# Reshaping a minibinder against Chaetomium thioredoxin

Let's begin with the surface our binder covers. It is a largely helical face of thioredoxin from Chaetomium, where aromatic rings, leucines and prolines lie among a few charged side chains.

Here is the target: MTVHEIHSVVEFRDIISQNPMVAIDASAVWCGPCKFISPLFEKYIPLHGSVLELSFKDRVYFAKFDVDGVSDLAQELGIRAMPTFTFFRDGQKMSEFAGADPKRLAESLAELSQ

And here is the starting binder, 92 residues long: SFSELLNALFIDILEDKVREYVREGNEDILEDAKEFVRGFVKNVELKDLESGAYERMKALEERIEDPKGKEFIRKLAAVYLEAYRKKKAEEQ

Predicted complex (target, then binder):
């Protein structure tokens, strides 16, 4: 399982409309804290046993985008700090947080996949 | 538990990085791995750091047969301890 890179707002809208549960990493190349947390985001899927059980039915779709590369999406989502993680359920934003906080990331993913 | 999940993620990421380093020999991989380790210690609560992350790094070092891979992990373990000591001192 790999994290999908979003390149346009249209692609973003398609993703959240087609997938019941979506987690998005909004990051930037210049973001030092992103270098720590993004690998954790990418690896969460294969190591989380309960997520593996859900992946056959209610799989979380993991995506990311570069806020400088897709600035209209960053503006649409109101991204003001990096990294920001946003979580969508059934096409609607469920929650978000900013900062390289591994505990909040794990809690948000668990909450999303319930 | 969260500590177990977090430690498992940490080690799995280091395994990928050491594997890449042994395959390619690129020193940028080592520097990237050092930044990751520093970030991990900076952003993870002491109680989770103290639940076995360092010990698991040393176990990984022992499991690796390739001398370059052993040295890679050994260097990362040193970075971990340096960052850990700094974090511990700051919280006192």
């Amino acid at each position: 399982m790999t994290v999908h890179e979003i390149h346009s707002v249209v692609e973003f809208r398609d993703i959240i409309s087609q997938n019941p549960m979506v987690a998005i990493d909004a990051s930037a190349v210049w973001c030092g804290p992103c270098k720590f947390i993004s690998p954790l985001f990418e690896k969460y899927i294969p190591l989380h046993g309960s997520v593996l059980e859900l992946s056959f039915k209610d799989r979380v779709y993991f995506a990311k985008f570069d806020v400088d590369g897709v600035s209209d999406l960053a503006q649409e989502l109101g991204i003001r700090a990096m990294p920001t993680f946003t979580f969508f359920r059934d096409g609607q934003k469920m929650s978000e947080f900013a900062g390289a906080d591994p505990k909040r990331l794990a809690e948000s993913l668990a909450e999303l996949s319930q | 538990s969260f500590s177990e999940l977090l430690n498992a993620l940490f080690i799995d990421i280091l395994e990928d990085k050491v594997r890449e380093y042994v395959r390619e020999g690129n020193e940028d991989i080592l520097e990237d791995a050092k930044e990751f380790v520093r970030g991990f210690v900076k952003n993870v609560e002491l109680k989770d750091l103290e639940s076995g992350a360092y010990e698991r790094m040393k176990a990984l070092e022992e499991r690796i047969e390739d001398p370059k891979g052993k040295e890679f992990i050994r260097k990362l373990a040193a970075v971990y301890l340096e960052a850990y000591r700094k974090k511990k001192a700051e919280e006192q």

Every structure and binding outcome you will meet comes from computational prediction, with nothing measured.

The binder's first helix runs past the target's Pro39, Leu40, Lys43 and Tyr44, with binder Phe2 reaching target Pro102, Lys103 and Ala106. Its second helix gathers around the target's Phe36. Each mutant is built on the current lead, the best design so far, and compared with it.

## Tryptophan in place of Asp12

If we put tryptophan in place of Asp12, binding probably improves. The aspartate rests against the target's Lys43; the indole keeps that contact and adds Pro46. A broad ring against proline plausibly buries more nonpolar surface. This mutant becomes the current lead.

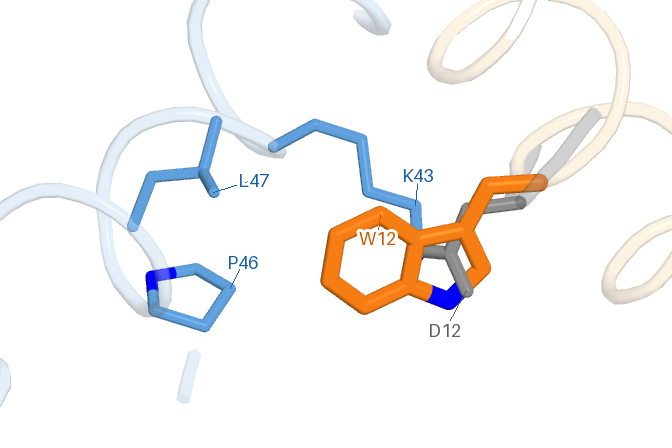
Tryptophan in place of Asp12 near target Lys43, Pro46 and Leu47, with the old side chain gray, the new orange and target residues blue. Dashes in these pictures mark polar contacts in a single prediction; only those that persist from model to model count as bonds in the text.

## Glutamine in place of Leu5, leucine in place of Phe36

Next we assess glutamine in place of Leu5 with leucine in place of binder Phe36, and predicted binding is far weaker. Position 5 goes from grazing target Tyr44 and Leu47 to hydrogen bonding with the backbone of Val51 and Leu52. But position 36 nearly loses touch with target Phe36 and Pro39. That lost packing may outweigh the new bonds, though we cannot separate the substitutions.

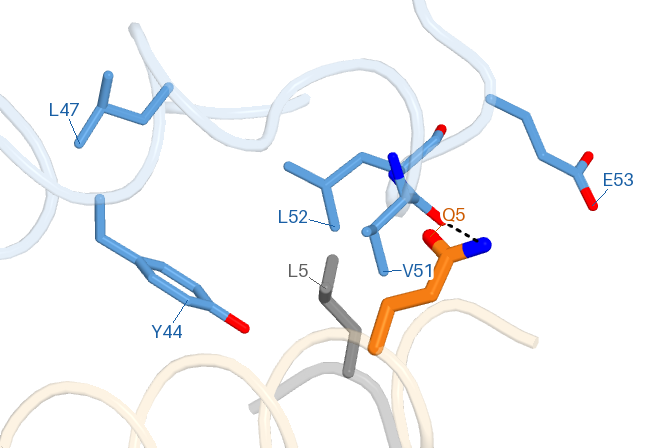
Glutamine in place of Leu5, near target Tyr44, Leu47, Val51 and Leu52.

## Phenylalanine in place of Val44

Were the binder to take phenylalanine in place of Val44, we would expect a large loss of binding. This loop valine sits against the target's Phe36, and the mutant has no reliable docked position. Perhaps the ring needs more room than the loop offers.

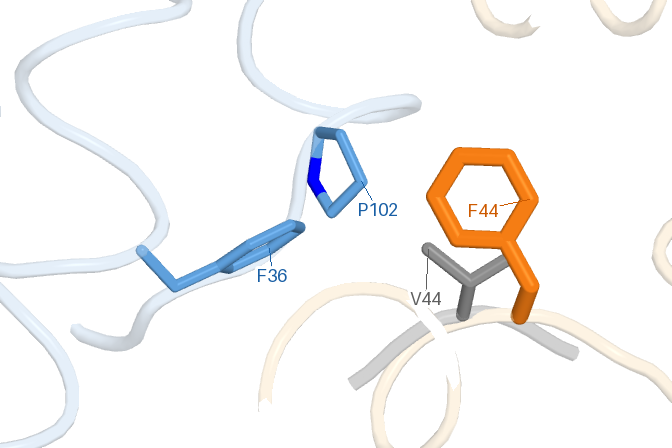
Phenylalanine in place of Val44, with target Phe36 and Pro102.

## Isoleucine in place of Leu9, glycine in place of Asn43

Isoleucine in place of Leu9, with glycine in place of Asn43, shifts modelled binding sharply downward. Position 9 keeps target Tyr44 but trades Leu40 for Lys43 and Leu47, while glycine only brushes the target Phe36 that asparagine leaned on. Either could be responsible, and glycine also tends to loosen helices.

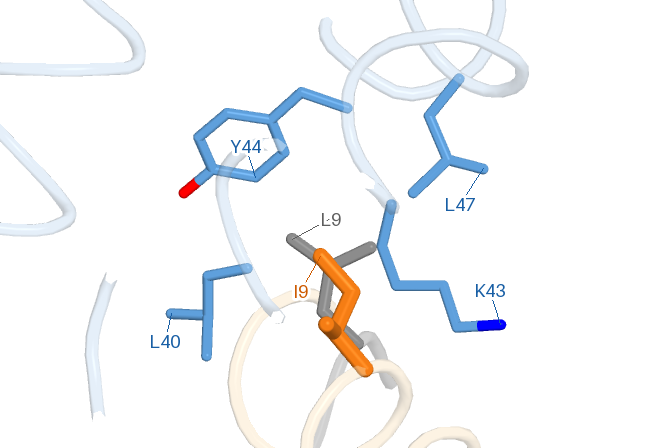
Isoleucine in place of Leu9, among target Leu40, Lys43, Tyr44 and Leu47.

## Isoleucine in place of Phe40

Now isoleucine in place of Phe40: a steep loss in predicted affinity. The original ring, on the second helix, meets the target's Phe36; with isoleucine the binder cannot be placed with confidence. Greasiness alone seems insufficient here, and a large, flat side chain may be needed.

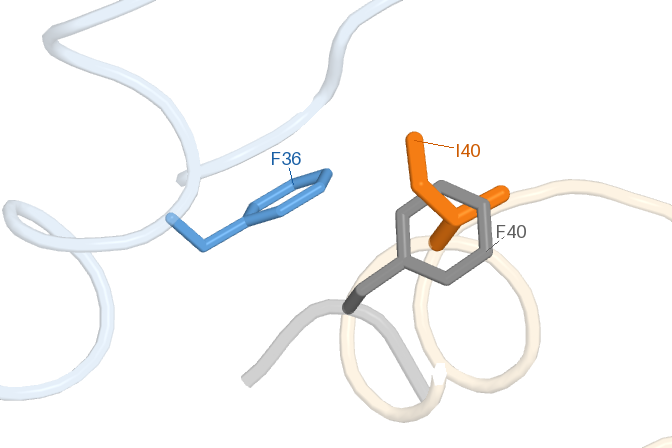
Isoleucine in place of Phe40, beside target Phe36.

## Arginine in place of Leu9

If arginine stands in place of Leu9, binding is probably badly compromised. Leucine nestles against target Leu40 and Tyr44. Arginine gives up both, lying along Lys43 and hydrogen bonding to its backbone. That looks a poor trade, putting a positive charge beside another.

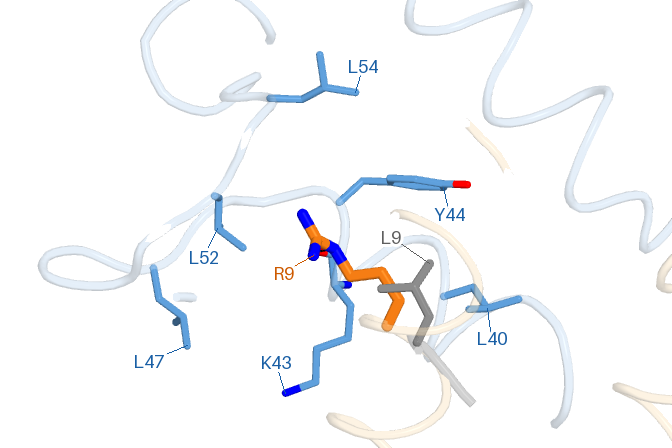
Arginine in place of Leu9, near target Leu40, Lys43 and Tyr44.

## Tyrosine in place of Leu6, methionine in place of Val44

The mutant with tyrosine in place of Leu6 and methionine in place of Val44 is computed to bind far less strongly. The original residues touch target Leu40 and Phe36, respectively. Both replacements are larger, so crowding is conceivable, but no dependable complex emerges to show it.

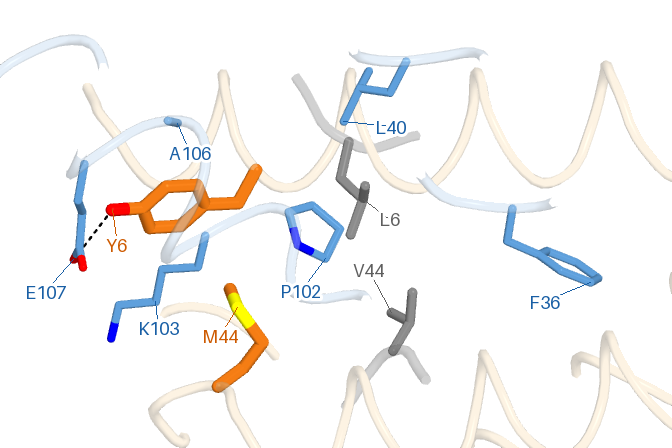
Tyrosine in place of Leu6 and methionine in place of Val44, around target Phe36, Leu40 and Pro102.

## Glycine in place of Leu9

Were we to put glycine in place of Leu9, the expected result would be weaker binding. Without a side chain, the position hardly reaches target Leu40 and Tyr44, and binder Leu6 and Ile13 lose Leu40 too. Binder Trp12 moves onto target Tyr44 and His48, possibly explaining why this costs less than arginine.

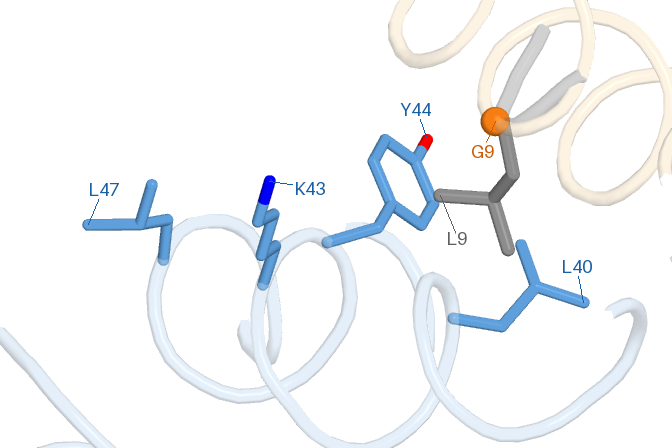
Glycine in place of Leu9, facing target Leu40 and Tyr44.

## Methionine in place of Ile13, alanine in place of Gly39

Methionine in place of Ile13, alongside alanine in place of Gly39, moves predicted binding far in the wrong direction. Isoleucine covers target Pro39, Leu40 and Lys43, while glycine just skims target Phe36. The mutant finds no convincing pose, and this pair alone cannot tell us why.

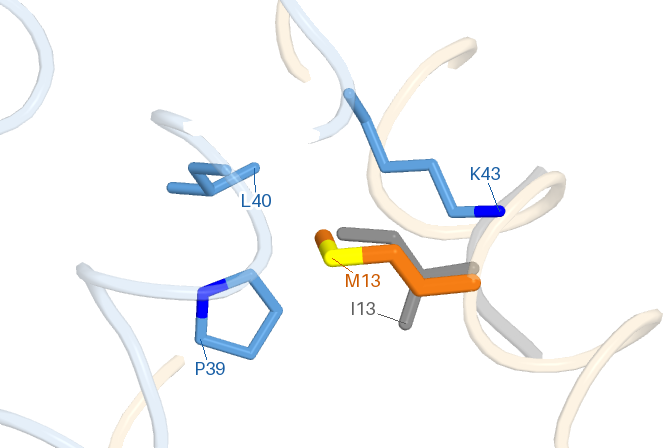
Methionine in place of Ile13, near target Pro39, Leu40 and Lys43.

## Methionine in place of Ile13

Methionine in place of Ile13, on its own: a large loss in computed affinity. Docking is again uncertain, so this substitution suffices without the alanine. A flexible chain may be a poor stand-in for isoleucine's compact fit over target Pro39 and Leu40.

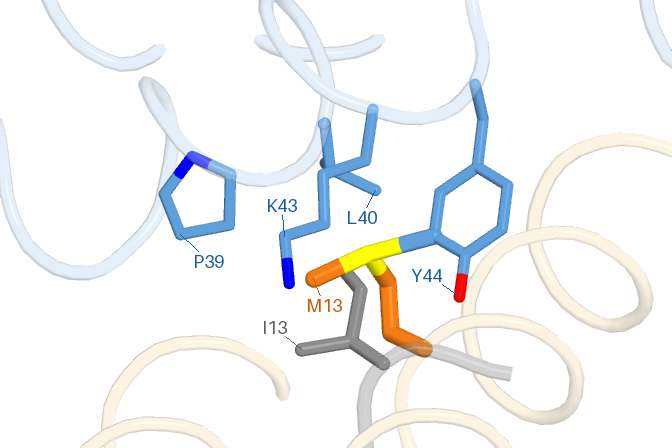
Methionine in place of Ile13, with target Pro39, Leu40, Lys43 and Tyr44.

## Tyrosine in place of Leu6

If we introduce only tyrosine in place of Leu6, binding probably suffers greatly. The side chain leaves target Leu40 for Pro102 and hydrogen bonds to the backbone of Lys103. Meanwhile binder Phe2 loses Pro102, and binder Val44 loses target Phe36. The ring seems to displace its neighbors.

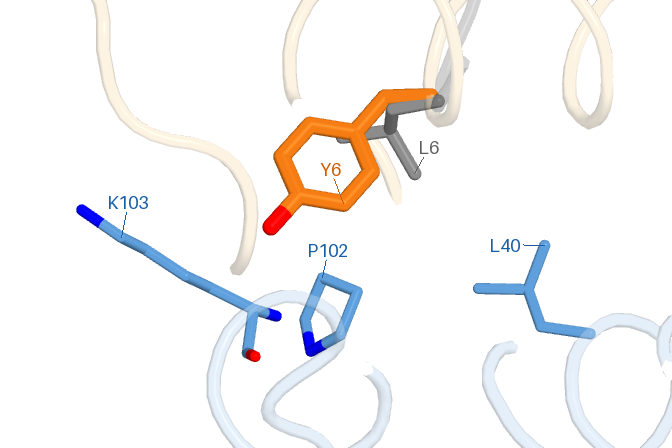
Tyrosine in place of Leu6, near target Leu40, Pro102 and Lys103.

## Tyrosine in place of Phe2

With tyrosine in place of Phe2, the mutant is predicted to bind more strongly. The ring keeps target Pro102, Lys103 and Ala106, and the position gains a hydrogen bond to the Lys103 backbone. Binder Val44 slips off target Phe36, but adding a bond while preserving the ring's packing apparently pays. This becomes the current lead.

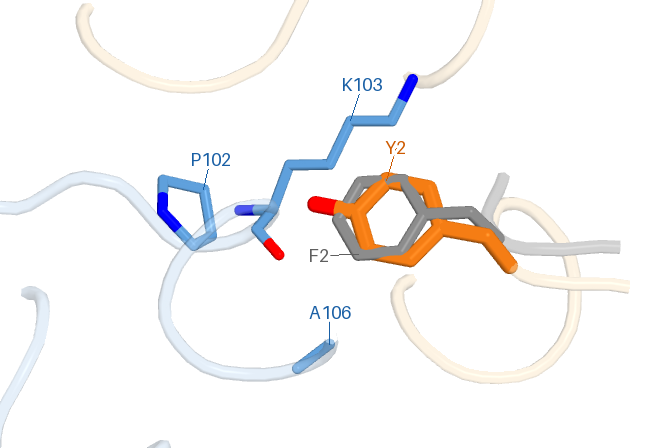
Tyrosine in place of Phe2, against target Pro102, Lys103 and Ala106.

## Tyrosine in place of Ile13, tryptophan in place of Phe40

Were the lead to take tyrosine in place of Ile13 and tryptophan in place of Phe40, we would expect improved binding. Position 13 leaves target Pro39, Leu40 and Lys43 for Tyr44. The tryptophan keeps target Phe36 and extends to Leu40 and Pro102, plausibly bridging two nonpolar patches.

The whole binder shifts. Its Leu6 moves from target Leu40 to Pro102 and Lys103, and its Tyr2 gains Glu107 while losing Pro102 and the backbone hydrogen bond. Credit belongs to the pair, and we carry both forward.

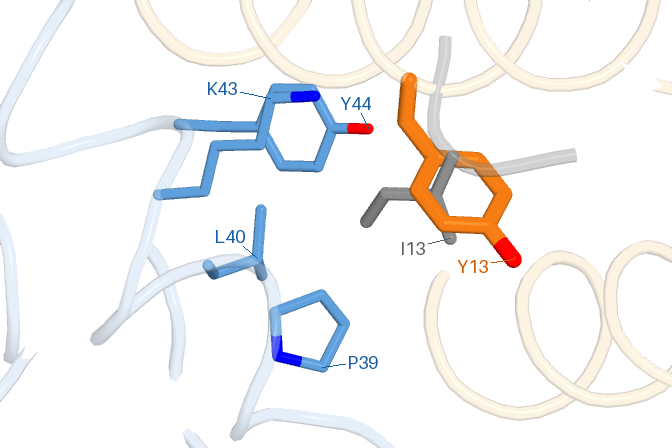
Tyrosine in place of Ile13, near target Pro39, Leu40, Lys43 and Tyr44.

## Isoleucine in place of Leu6, histidine in place of Asn43

Isoleucine in place of Leu6, with histidine in place of Asn43, shifts modelled binding unfavorably. Position 6 retains target Pro102 and Lys103. Histidine keeps target Phe36 and Ala100, adding Pro33 and a hydrogen bond to the Ala100 backbone. These contacts do not explain the decline.

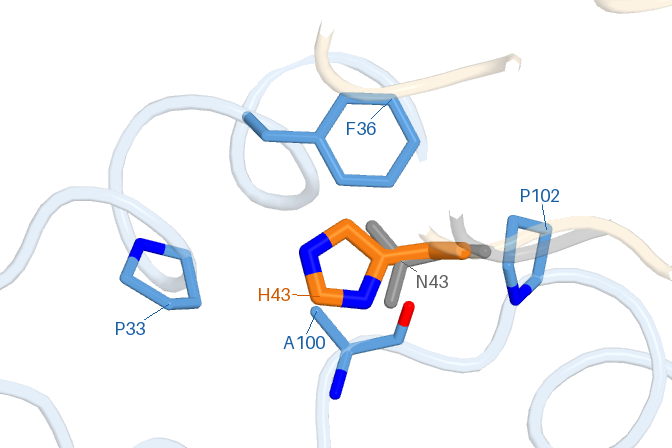
Histidine in place of Asn43, near target Pro33, Phe36 and Ala100.

## Tyrosine in place of Leu9 and of Phe36

Tyrosine in place of both Leu9 and binder Phe36: a heavy loss in predicted affinity. In the lead, the leucine fits against target Tyr44, Ile45 and His48, and the phenylalanine against target Phe36, Pro39 and Leu40. Bulk or buried hydroxyls could be at fault, but there is no trustworthy pose to inspect.

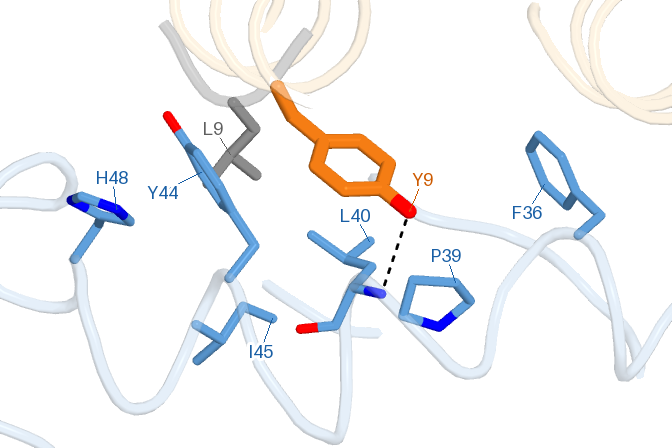
Tyrosine in place of Leu9, with target Tyr44, Ile45 and His48 among the residues drawn.

## Aspartate in place of Trp12, tyrosine in place of Asn43

If we put aspartate in place of Trp12 and tyrosine in place of Asn43, binding probably strengthens. The restored aspartate gives up target Leu47, keeps Tyr44 and His48, and hydrogen bonds to that histidine. Position 12 now has different neighbors from those it started with, so the earlier preference need not hold.

The tyrosine adds target Pro33 to Phe36 and Ala100, and binder Tyr2 and Leu5 both gain target Leu52. Either substitution may drive the improvement, and both enter the current lead.

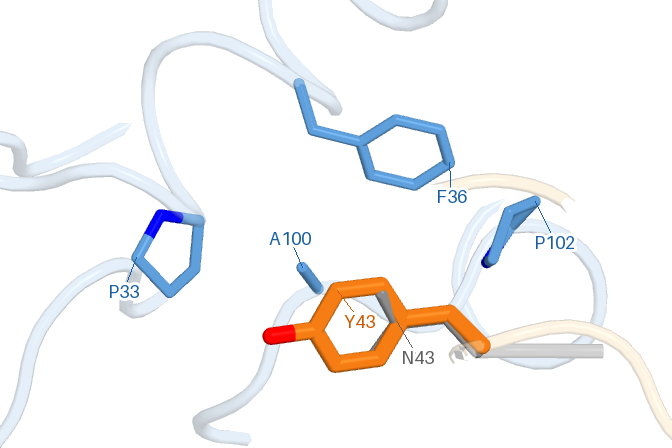
Tyrosine in place of Asn43, against target Pro33, Phe36 and Ala100.

## Lysine in place of Tyr2

We assess lysine in place of Tyr2, and the mutant is computed to bind less strongly. Lysine forms a salt bridge with target Glu107 and keeps Lys103, but abandons Leu52 and Ala106. The charge pair seemingly cannot repay the lost ring packing.

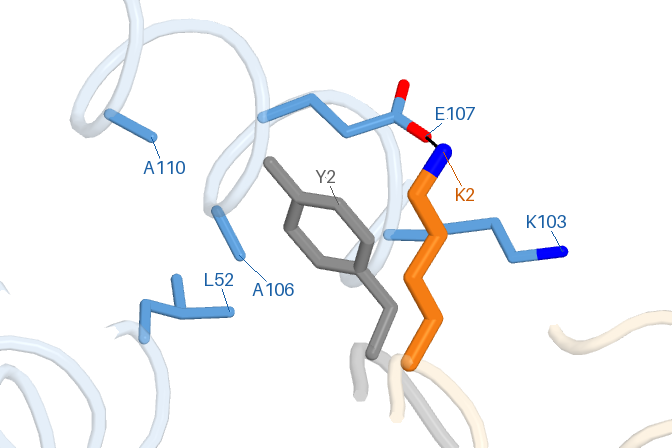
Lysine in place of Tyr2, near target Leu52, Lys103, Ala106 and Glu107.

## Tyrosine in place of Phe36, glutamate in place of Asp48

Were we to put tyrosine in place of binder Phe36 and glutamate in place of Asp48, predicted binding would fall sharply. Position 36 keeps target Phe36 but loses Leu40. On the third helix, glutamate fails to maintain aspartate's salt bridge with target Lys103, and binder Trp40 also loses target Pro102. We cannot apportion the damage.

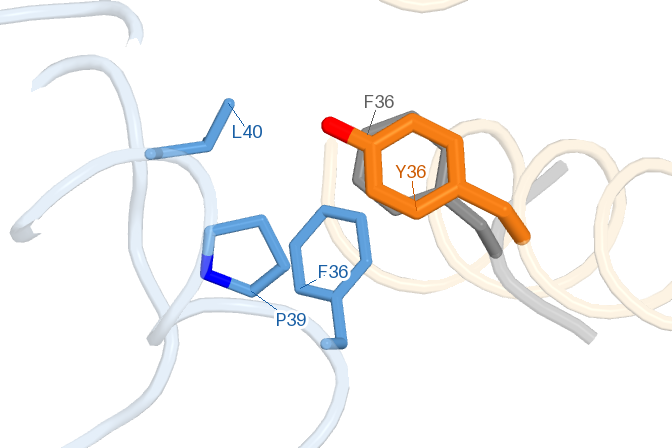
Tyrosine in place of binder Phe36, near target Phe36, Pro39 and Leu40.

## What this target asks of a binder

The best design overall carries Tyr2, Tyr13, Trp40 and Tyr43, with Asp12 restored. It is predicted to bind far better than the start, through a confidently modelled interface.

Here is its sequence: SYSELLNALFIDYLEDKVREYVREGNEDILEDAKEFVRGWVKYVELKDLESGAYERMKALEERIEDPKGKEFIRKLAAVYLEAYRKKKAEEQ

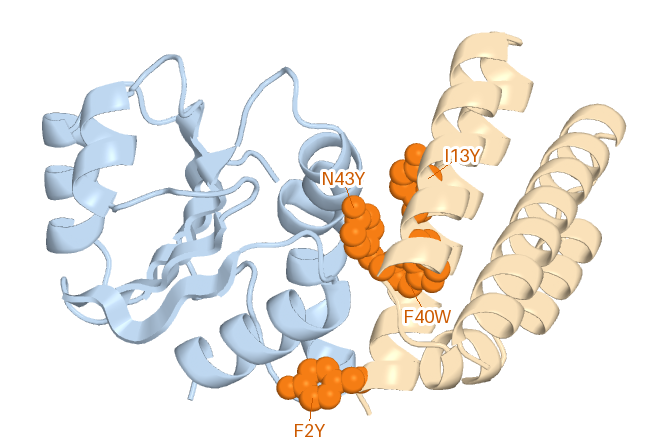
The final complex, with the target pale blue, the binder pale orange and side chains that differ from the start as orange spheres.

The predictions favor an aromatic cluster around the target's Phe36: binder Phe36 and Trp40, both reaching Leu40, and binder Tyr43, extending to Pro33 and Ala100. Along the first helix, they favor tyrosine at 2 over target Leu52 and Ala106, leucine at 6 against Pro102 and Lys103, leucine at 9 against Tyr44, Ile45 and His48, and tyrosine at 13 on Tyr44. Tyr13, Trp40 and Tyr43 are supported only as members of pairs.

Polar contacts complement that packing, with binder Asp12, Asp16 and Asp48 meeting target His48, Lys43 and Lys103, respectively.

In the backgrounds tested, the predictions argue against lysine at binder position 2, tyrosine at 6, arginine or glycine at 9, methionine at 13, isoleucine at 40 and phenylalanine at 44. Above all, they discourage giving up fitted nonpolar packing to gain a hydrogen bond or salt bridge.